The binder covers a surface made of a few strands, the loops beside them and a helix near the end of the chain. That surface belongs to a BFN domain-containing protein from an unclassified Candidatus Peregrinibacteria bacterium.

Target sequence, possibly one domain of the protein: MAKKFIKISILALAEEQKVRDPAIILIDKKANRILPISIGETEAKAIAEVMQKIKFDRPTPHRLMDNIIKKFGGKIEKVIINKIETNTFYSIIFVKVRGSEKPIQIDARPSDAITLALQAKATVFVDSKIMDALAQDNPFQIGAKIKFTKKEINYMAALLKIAREKEEGTDI

Starting design, a 67-residue minibinder: MLIILPNGLRFNIPDSVASSPVGAGYIAQAISEAVEELEKKGFSDKEIKKILKKAAKEKFGVDIEDD

The two are predicted to dock like this:
Amino acid sequence: MAKKFIKISILALAEEQKVRDPAIILIDKKANRILPISIGETEAKAIAEVMQKIKFDRPTPHRLMDNIIKKFGGKIEKVIINKIETNTFYSIIFVKVRGSEKPIQIDARPSDAITLALQAKATVFVDSKIMDALAQDNPFQIGAKIKFTKKEINYMAALLKIAREKEEGTDI
Amino acid sequence: MLIILPNGLRFNIPDSVASSPVGAGYIAQAISEAVEELEKKGFSDKEIKKILKKAAKEKFGVDIEDD
Repeated sequence: MAKKFIKISILALAEEQKVRDPAIILIDKKANRILPISIGETEAKAIAEVMQKIKFDRPTPHRLMDNIIKKFGGKIEKVIINKIETNTFYSIIFVKVRGSEKPIQIDARPSDAITLALQAKATVFVDSKIMDALAQDNPFQIGAKIKFTKKEINYMAALLKIAREKEEGTDI
Repeated sequence: MLIILPNGLRFNIPDSVASSPVGAGYIAQAISEAVEELEKKGFSDKEIKKILKKAAKEKFGVDIEDD
């Protein structure tokens, strides 16, 4: 039976300087389709801080949210971006709680849900209807693939191994 | 266009290389996959960033930022 929800990866955060309209870029790796979702600057900053593994002396709001969930015996199970209305994406955070058969469902902005999913390493899904309507195929698929080849990867690995063995010349 | 990957890498994609978030996303995918493969081989993010600064510039014309 085909699922209604597509497993996606968080591919990147993109910021156009002149537009000041950041987007989180999601990818369906199986179908090689990209879905950009516009978010606010404050929301983008929070995602960027998690991606860059920035450490703070005090818990950020998203760290605090995760701490509260854990304190009540919960764990973020998954996030689903489940609908779009009036150009606004909606999402649900699913929290599994010990002793409960059904996860708790929490309405959230996609930016907050994605931030929490990144912190918790939880899977993000998008409703298939949204992906089918709004996701875009790889425009470079015909004739060439945008990738590093296996030979190129192996060459980079060989250079890194040599540099590591020299040690003093490769302190980063 | 400025791109930030989940591993914290930051790079700029000039309009001459990709003029849309979708196109830039596919370049970001290529870089991300290379990072994953090199991480599987046991290299640190700092080592990978150093080698990719040159390789991504040569292959795609993108500039990976220092942090």

Nothing here was tested in the lab: structures and binding effects alike are computed. Each candidate adds mutations to the best design so far and is compared with it. Mutations come in groups, so any account of which one matters is an inference.

Q: Would A28->W and I51->V hurt how this binder sticks to the target?

A: Yes, they are predicted to hurt badly, and are dropped. In the binder's first helix, A28 only grazes target L11 and A12, whereas tryptophan presses on both and hydrogen-bonds to L11's backbone. In the second helix, V51 keeps isoleucine's contacts with target M156, L159 and L160. Binder E36 loses its salt bridge to target K29, perhaps because the bulky ring nudges the helix.

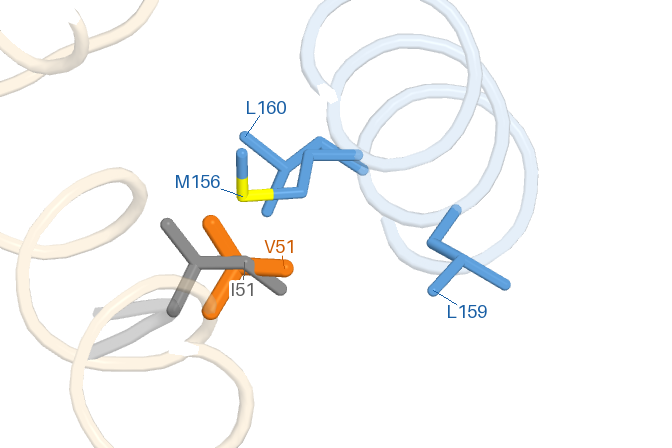
I51->V beside target M156, L159 and L160, with the old side chain gray, the new one orange and target residues blue. These views use one predicted model apiece and draw its polar contacts as dashes; some don't hold up in repeat predictions, and the text doesn't count them.

Q: Do Y26->W and Q29->W make this a weaker binder?

A: No, predicted binding is about unchanged, so the starting design stays. Y26, in the first helix, hydrogen-bonds to the backbone of target N32, Q136 and N138. The binder shifts: W26 bonds to target D137's backbone instead and reaches F148 and M156, while W29 keeps glutamine's contacts with target L11 and I27 and adds N138, F140 and L160. Broader packing may offset the lost bonds.

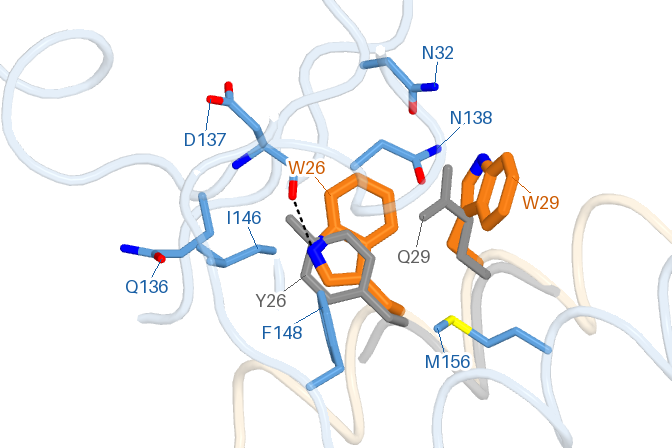
Y26->W and Q29->W near target N32, N138 and F148, with the old binder laid onto the new pose.

Q: What is your best estimate of how L2->R, G25->V and F60->M affect binding?

A: They roughly preserve it, by this estimate, and are not adopted. Position 2, in the first strand, bonds to target E15 through its backbone, which arginine does equally well. V25 adds packing against target I34, and M60 covers target I146 and F148 as phenylalanine did.

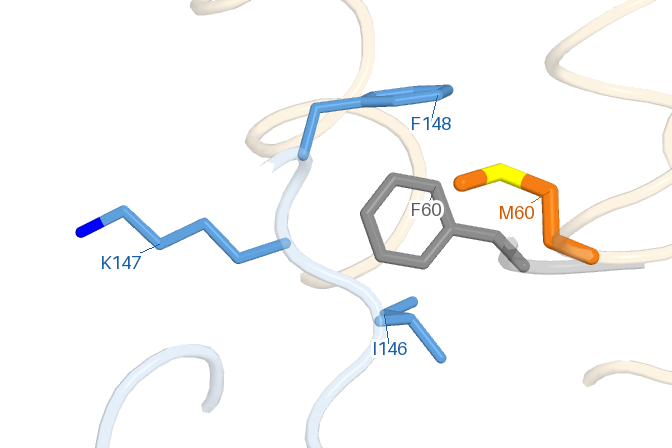
F60->M beside target I146, K147 and F148.

Q: I need a binder at least as good as the best design so far. Does P6->W with K46->A clear that bar?

A: No, it is predicted to fall far short, and the model cannot place it reliably. Binder K46 has no lasting target contact, while P6, in a loop, rests on target L11. Crowding by tryptophan there is the likelier culprit.

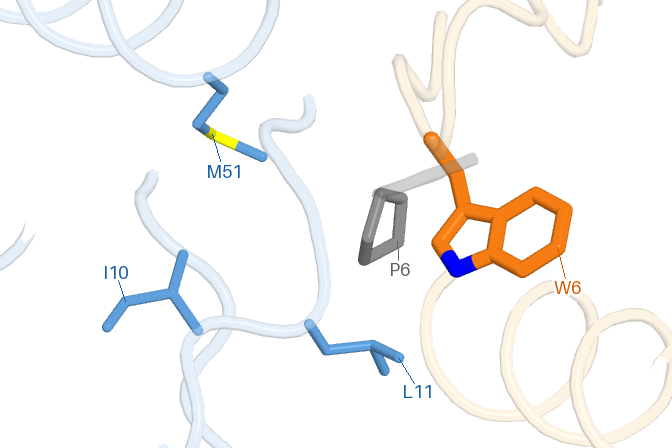
P6->W near target I10, L11 and M51.

Q: Would P21->L, V22->T and E47->Q hurt binding?

A: No, the prediction shows little effect, and they are left behind. In the first helix, L21 reaches target A23 and P36, where proline made little contact. T22 gives up target P139 but touches I34 and hydrogen-bonds to Q136. Neutral Q47 loses the salt bridge to target R164. Gains and losses may cancel.

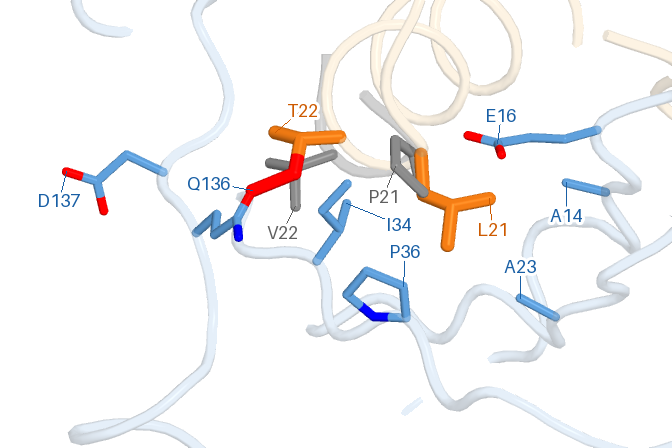
P21->L and V22->T near target A23, I34, P36 and Q136.

Q: Do Y26->L and E36->K weaken the binder?

A: Yes, it is predicted to be much weaker, with no trustworthy placement. Leucine cannot make tyrosine's side-chain hydrogen bonds to the target backbone, and K36 replaces a salt-bridge partner of target K29 with a like charge. Either could be responsible.

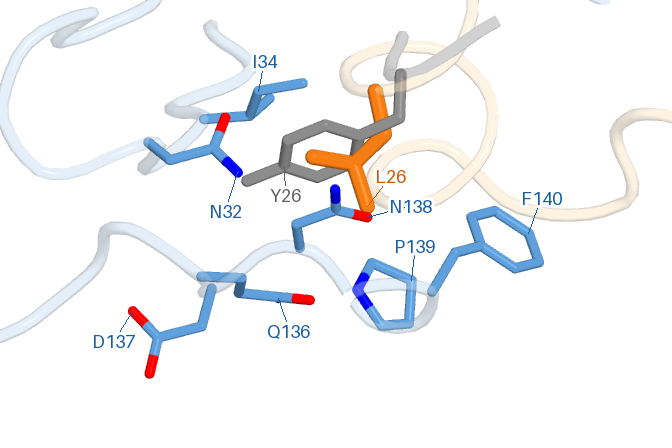
Y26->L near target N32, Q136 and N138, with the candidate laid onto the earlier pose.

Q: Do you estimate that P21->I and K41->L strengthen, weaken or preserve binding?

A: They strengthen it, by this estimate, and both are carried forward. I21 settles against target I25 and P36, a nonpolar patch that should suit it. L41, late in the first helix, loses lysine's hydrogen bond to target N154 and only brushes the target. The contacts point to I21, although leucine there brought no net gain in its own group.

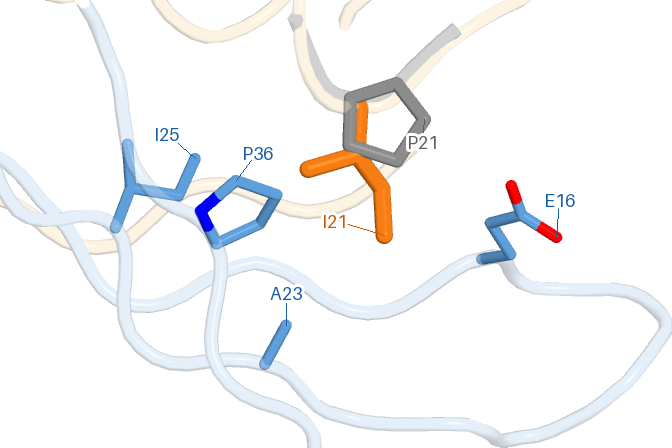
P21->I among target E16, A23, I25 and P36.

Q: Does a candidate with M1->L, P6->V and K59->Q at least match the best design so far?

A: No, it is predicted to fall well below. The binder's first strand slips: its backbone bonds move from target L13 and E15 to E15 and Q17, with L1 bonding to Q17. V6 loses proline's snug contact with target L11. In the second helix, uncharged Q59 forfeits the salt bridge to target E152.

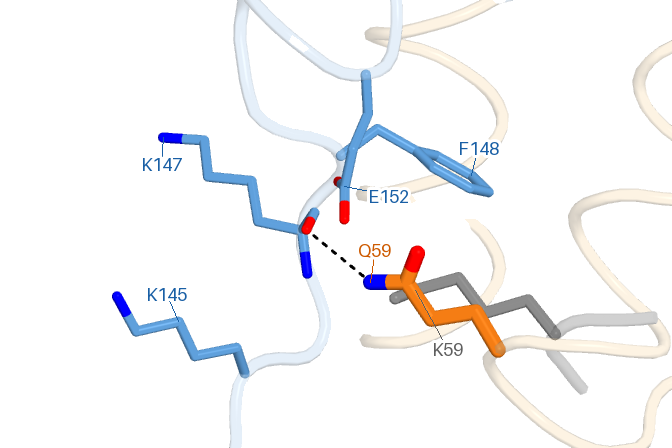
K59->Q beside target K147, F148 and E152.

Q: Would I27->L and A28->D hurt how the binder sticks?

A: Yes, the predicted damage is large, and no dependable complex emerges. Binder I27 only skims target I146, and leucine is a mild change. Aspartate at 28 would put a charge against nonpolar target L11 and A12, which seems the costlier change.

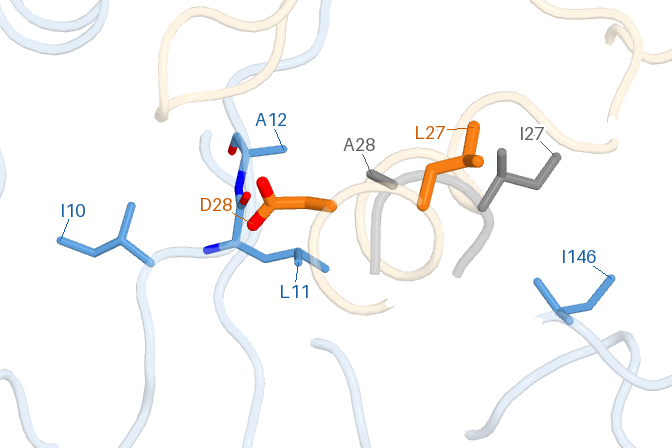
I27->L and A28->D near target L11, A12 and I146, with the candidate laid onto the earlier pose.

Q: Do Y26->M and A55->L make a weaker binder?

A: Yes, the model predicts a weaker one. M26 touches target P139 and I146 but loses all of tyrosine's bonds to the target backbone. In the second helix, L55 trades alanine's contact with target F148 for Y155, which may also cost something.

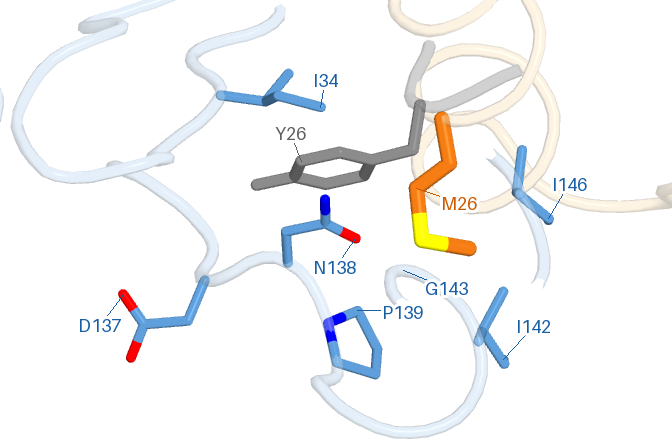
Y26->M near target I34, N138, P139 and I146.

Q: What is your estimate for Y26->M paired with F43->M?

A: Binding weakens, by this estimate. M26 again offers packing without hydrogen bonds. F43, in the loop between the binder's helices, lies across target A157, L160, K161 and R164; the slimmer methionine keeps only L160 and K161.

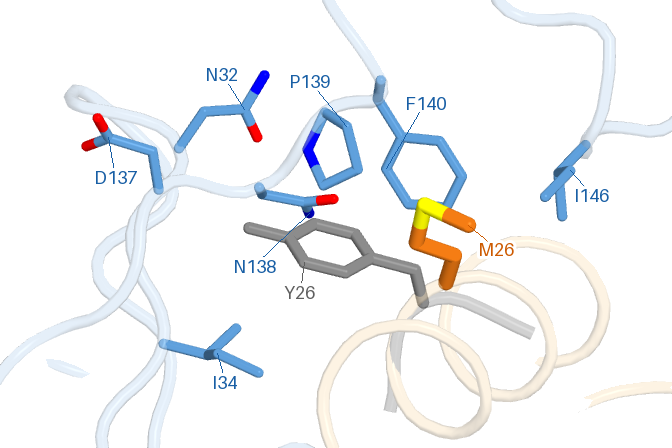
Y26->M near target N32, N138, P139 and F140.

Q: Is G25->E with A30->V at least as good as the best design so far?

A: No, it is predicted to be far worse. Where glycine left room, E25 brings a charge against nonpolar target I25, I34 and P36, and binder I21 loses its packing there. Valine at 25 was tolerated, so charge or length may be the trouble. Nearby in the helix, V30 exchanges target I146 for F148.

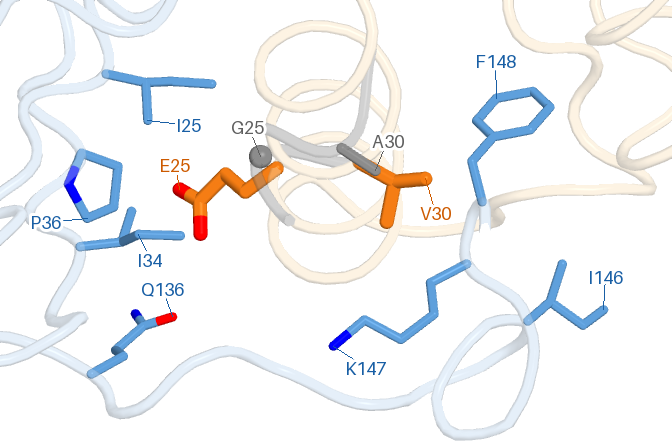
G25->E and A30->V near target I25, I34, P36 and F148.

Q: Would I27->Y and Q29->N hurt binding?

A: No, they are predicted to help, and both join the best design so far. Binder Y27 rests on target I146, which isoleucine hardly reached. The shorter N29 still contacts target L11 and I27 but loses a hydrogen bond to N32. Binder V22 and F60 also gain contacts, suggesting a closer fit overall.

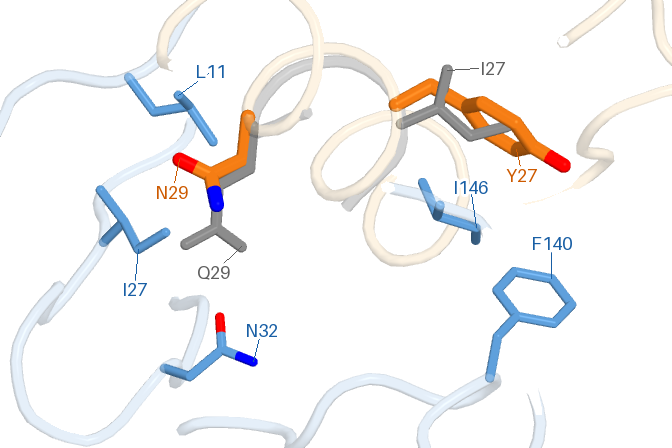
I27->Y and Q29->N near target L11, I27, N32 and I146.

Q: Do N29->W and F43->N weaken the binder?

A: Yes, greatly, in the prediction. W29 adds contact with target N138, but the binder shifts, and small, polar N43 loses phenylalanine's hold on the target helix. Tryptophan at 29 was tolerated alongside W26, which casts suspicion on N43.

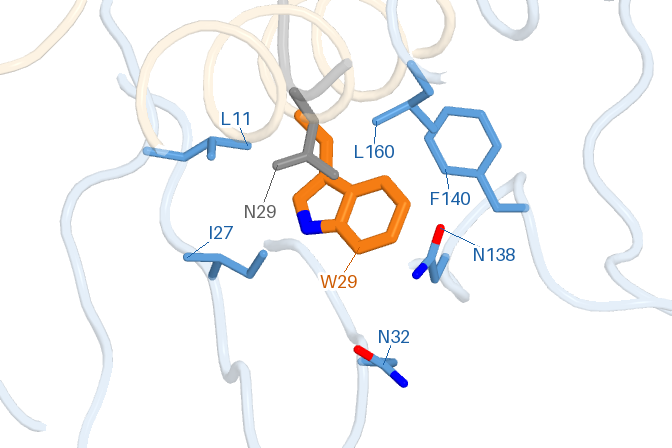
N29->W near target L11, I27 and N138, with the old binder laid onto the new pose.

Q: By your estimate, how does binding respond to Y26->M with F43->L?

A: It weakens sharply, by this estimate. M26 lacks the bonds to the target backbone, and L43 keeps target A157 and L160 but loses K161 and R164. Every M26 candidate so far does worse despite differing partner mutations, implicating the loss of tyrosine.

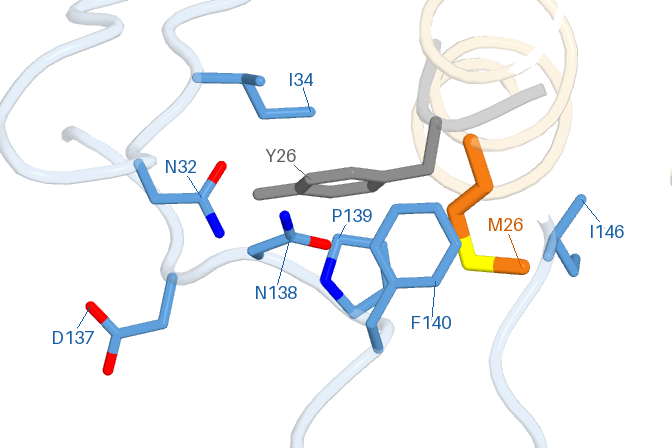
Y26->M near target N32, D137, P139 and I146.

Q: Does Y27->I with A34->I measure up to the best design so far?

A: No, it is predicted to fall short. Binder I27 still touches target I146. In the same helix, the larger I34 extends alanine's contact with target F148 to I153 and M156, while binder L52 loses M156. The new bulk may displace existing packing, or the tyrosine may be missed.

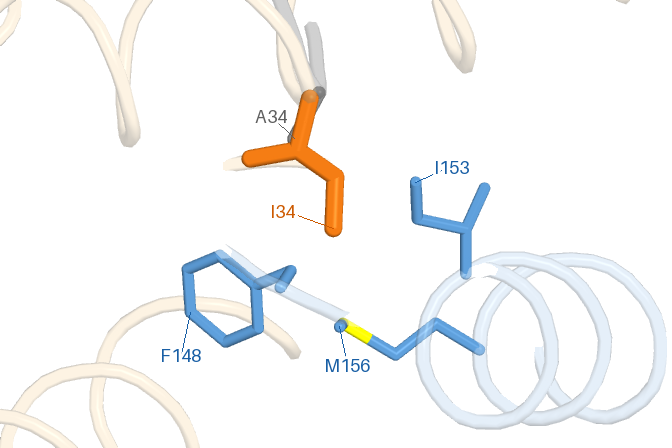
A34->I beside target F148, I153 and M156.

Q: Would A55->T and K59->Q hurt how the binder sticks?

A: Yes, they are predicted to hurt considerably. T55 keeps target F148 and adds M156. Q59 bonds to target K145 but loses lysine's salt bridge to E152, its bond to K147's backbone and its packing on F148. As with the earlier Q59 candidate, the missing charge is a plausible cause.

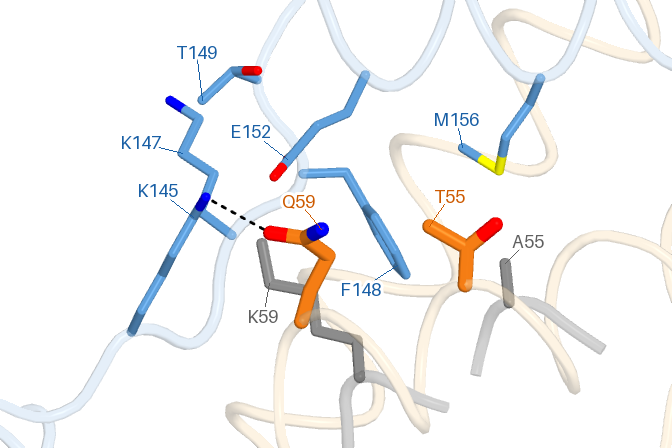
A55->T and K59->Q near target K145, F148, E152 and M156.

Q: Do L2->Y, P6->T and S32->E make a weaker binder?

A: No, a stronger one is predicted, and all three are kept. Y2 retains the backbone bond to target E15. T6 replaces proline's packing with hydrogen bonds to the backbone of target I10 and L11; unlike proline, it has a hydroxyl and a backbone NH to offer. In the first helix, E32 packs against target L11, which serine only grazed, and forms a salt bridge with K29 as binder E36 loses its own.

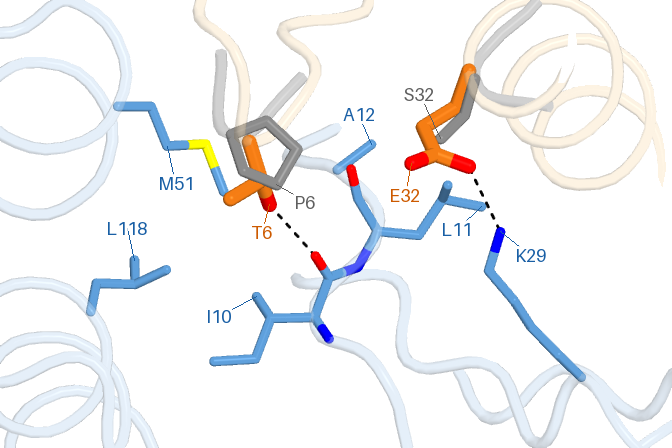
P6->T and S32->E near target I10, L11 and K29.

Q: What is your best estimate for I4->V, A28->L and K59->L?

A: They weaken binding severely, by this estimate, leaving no credible docked structure. Valine shortens a strand side chain that packed against target L13, M51 and Q52. L28 may crowd target L11, and L59 cannot pair with E152's charge. The effects cannot be separated.

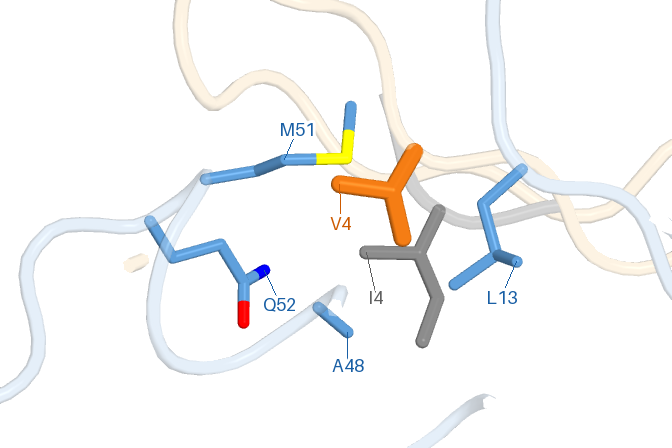
I4->V near target L13, A48, M51 and Q52.

The best design overall carries L2->Y, P6->T, P21->I, I27->Y, Q29->N, S32->E and K41->L, and is predicted to bind far better than the start.

Final sequence: MYIILTNGLRFNIPDSVASSIVGAGYYANAIEEAVEELEKLGFSDKEIKKILKKAAKEKFGVDIEDD

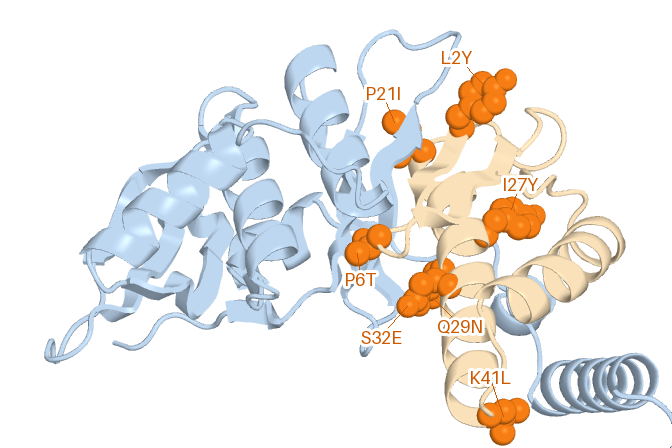
The whole final complex, with the target pale blue, the binder pale orange and the side chains that differ from the start as orange spheres.

The predictions favor a binder strand paired with target L13 and E15, followed by a small hydrogen-bonding residue, T6, at target I10 and L11. In the first helix they favor nonpolar I21 by target I25, Y27 on target I146, and an acid such as E32 facing target K29. Position 26 appears to need an aromatic side chain that can hydrogen-bond to the target's loop backbone. Against the target helix and the loop before it, they favor the ring of F43, nonpolar packing from I51, L52 and F60, and positive K59 opposite target E152.

They disfavor leucine or methionine at binder position 26, replacing F43 or K59, acids at 25 or 28, and added bulk at 6, 28, 30, 34 or 55, although none of these changes was tested alone.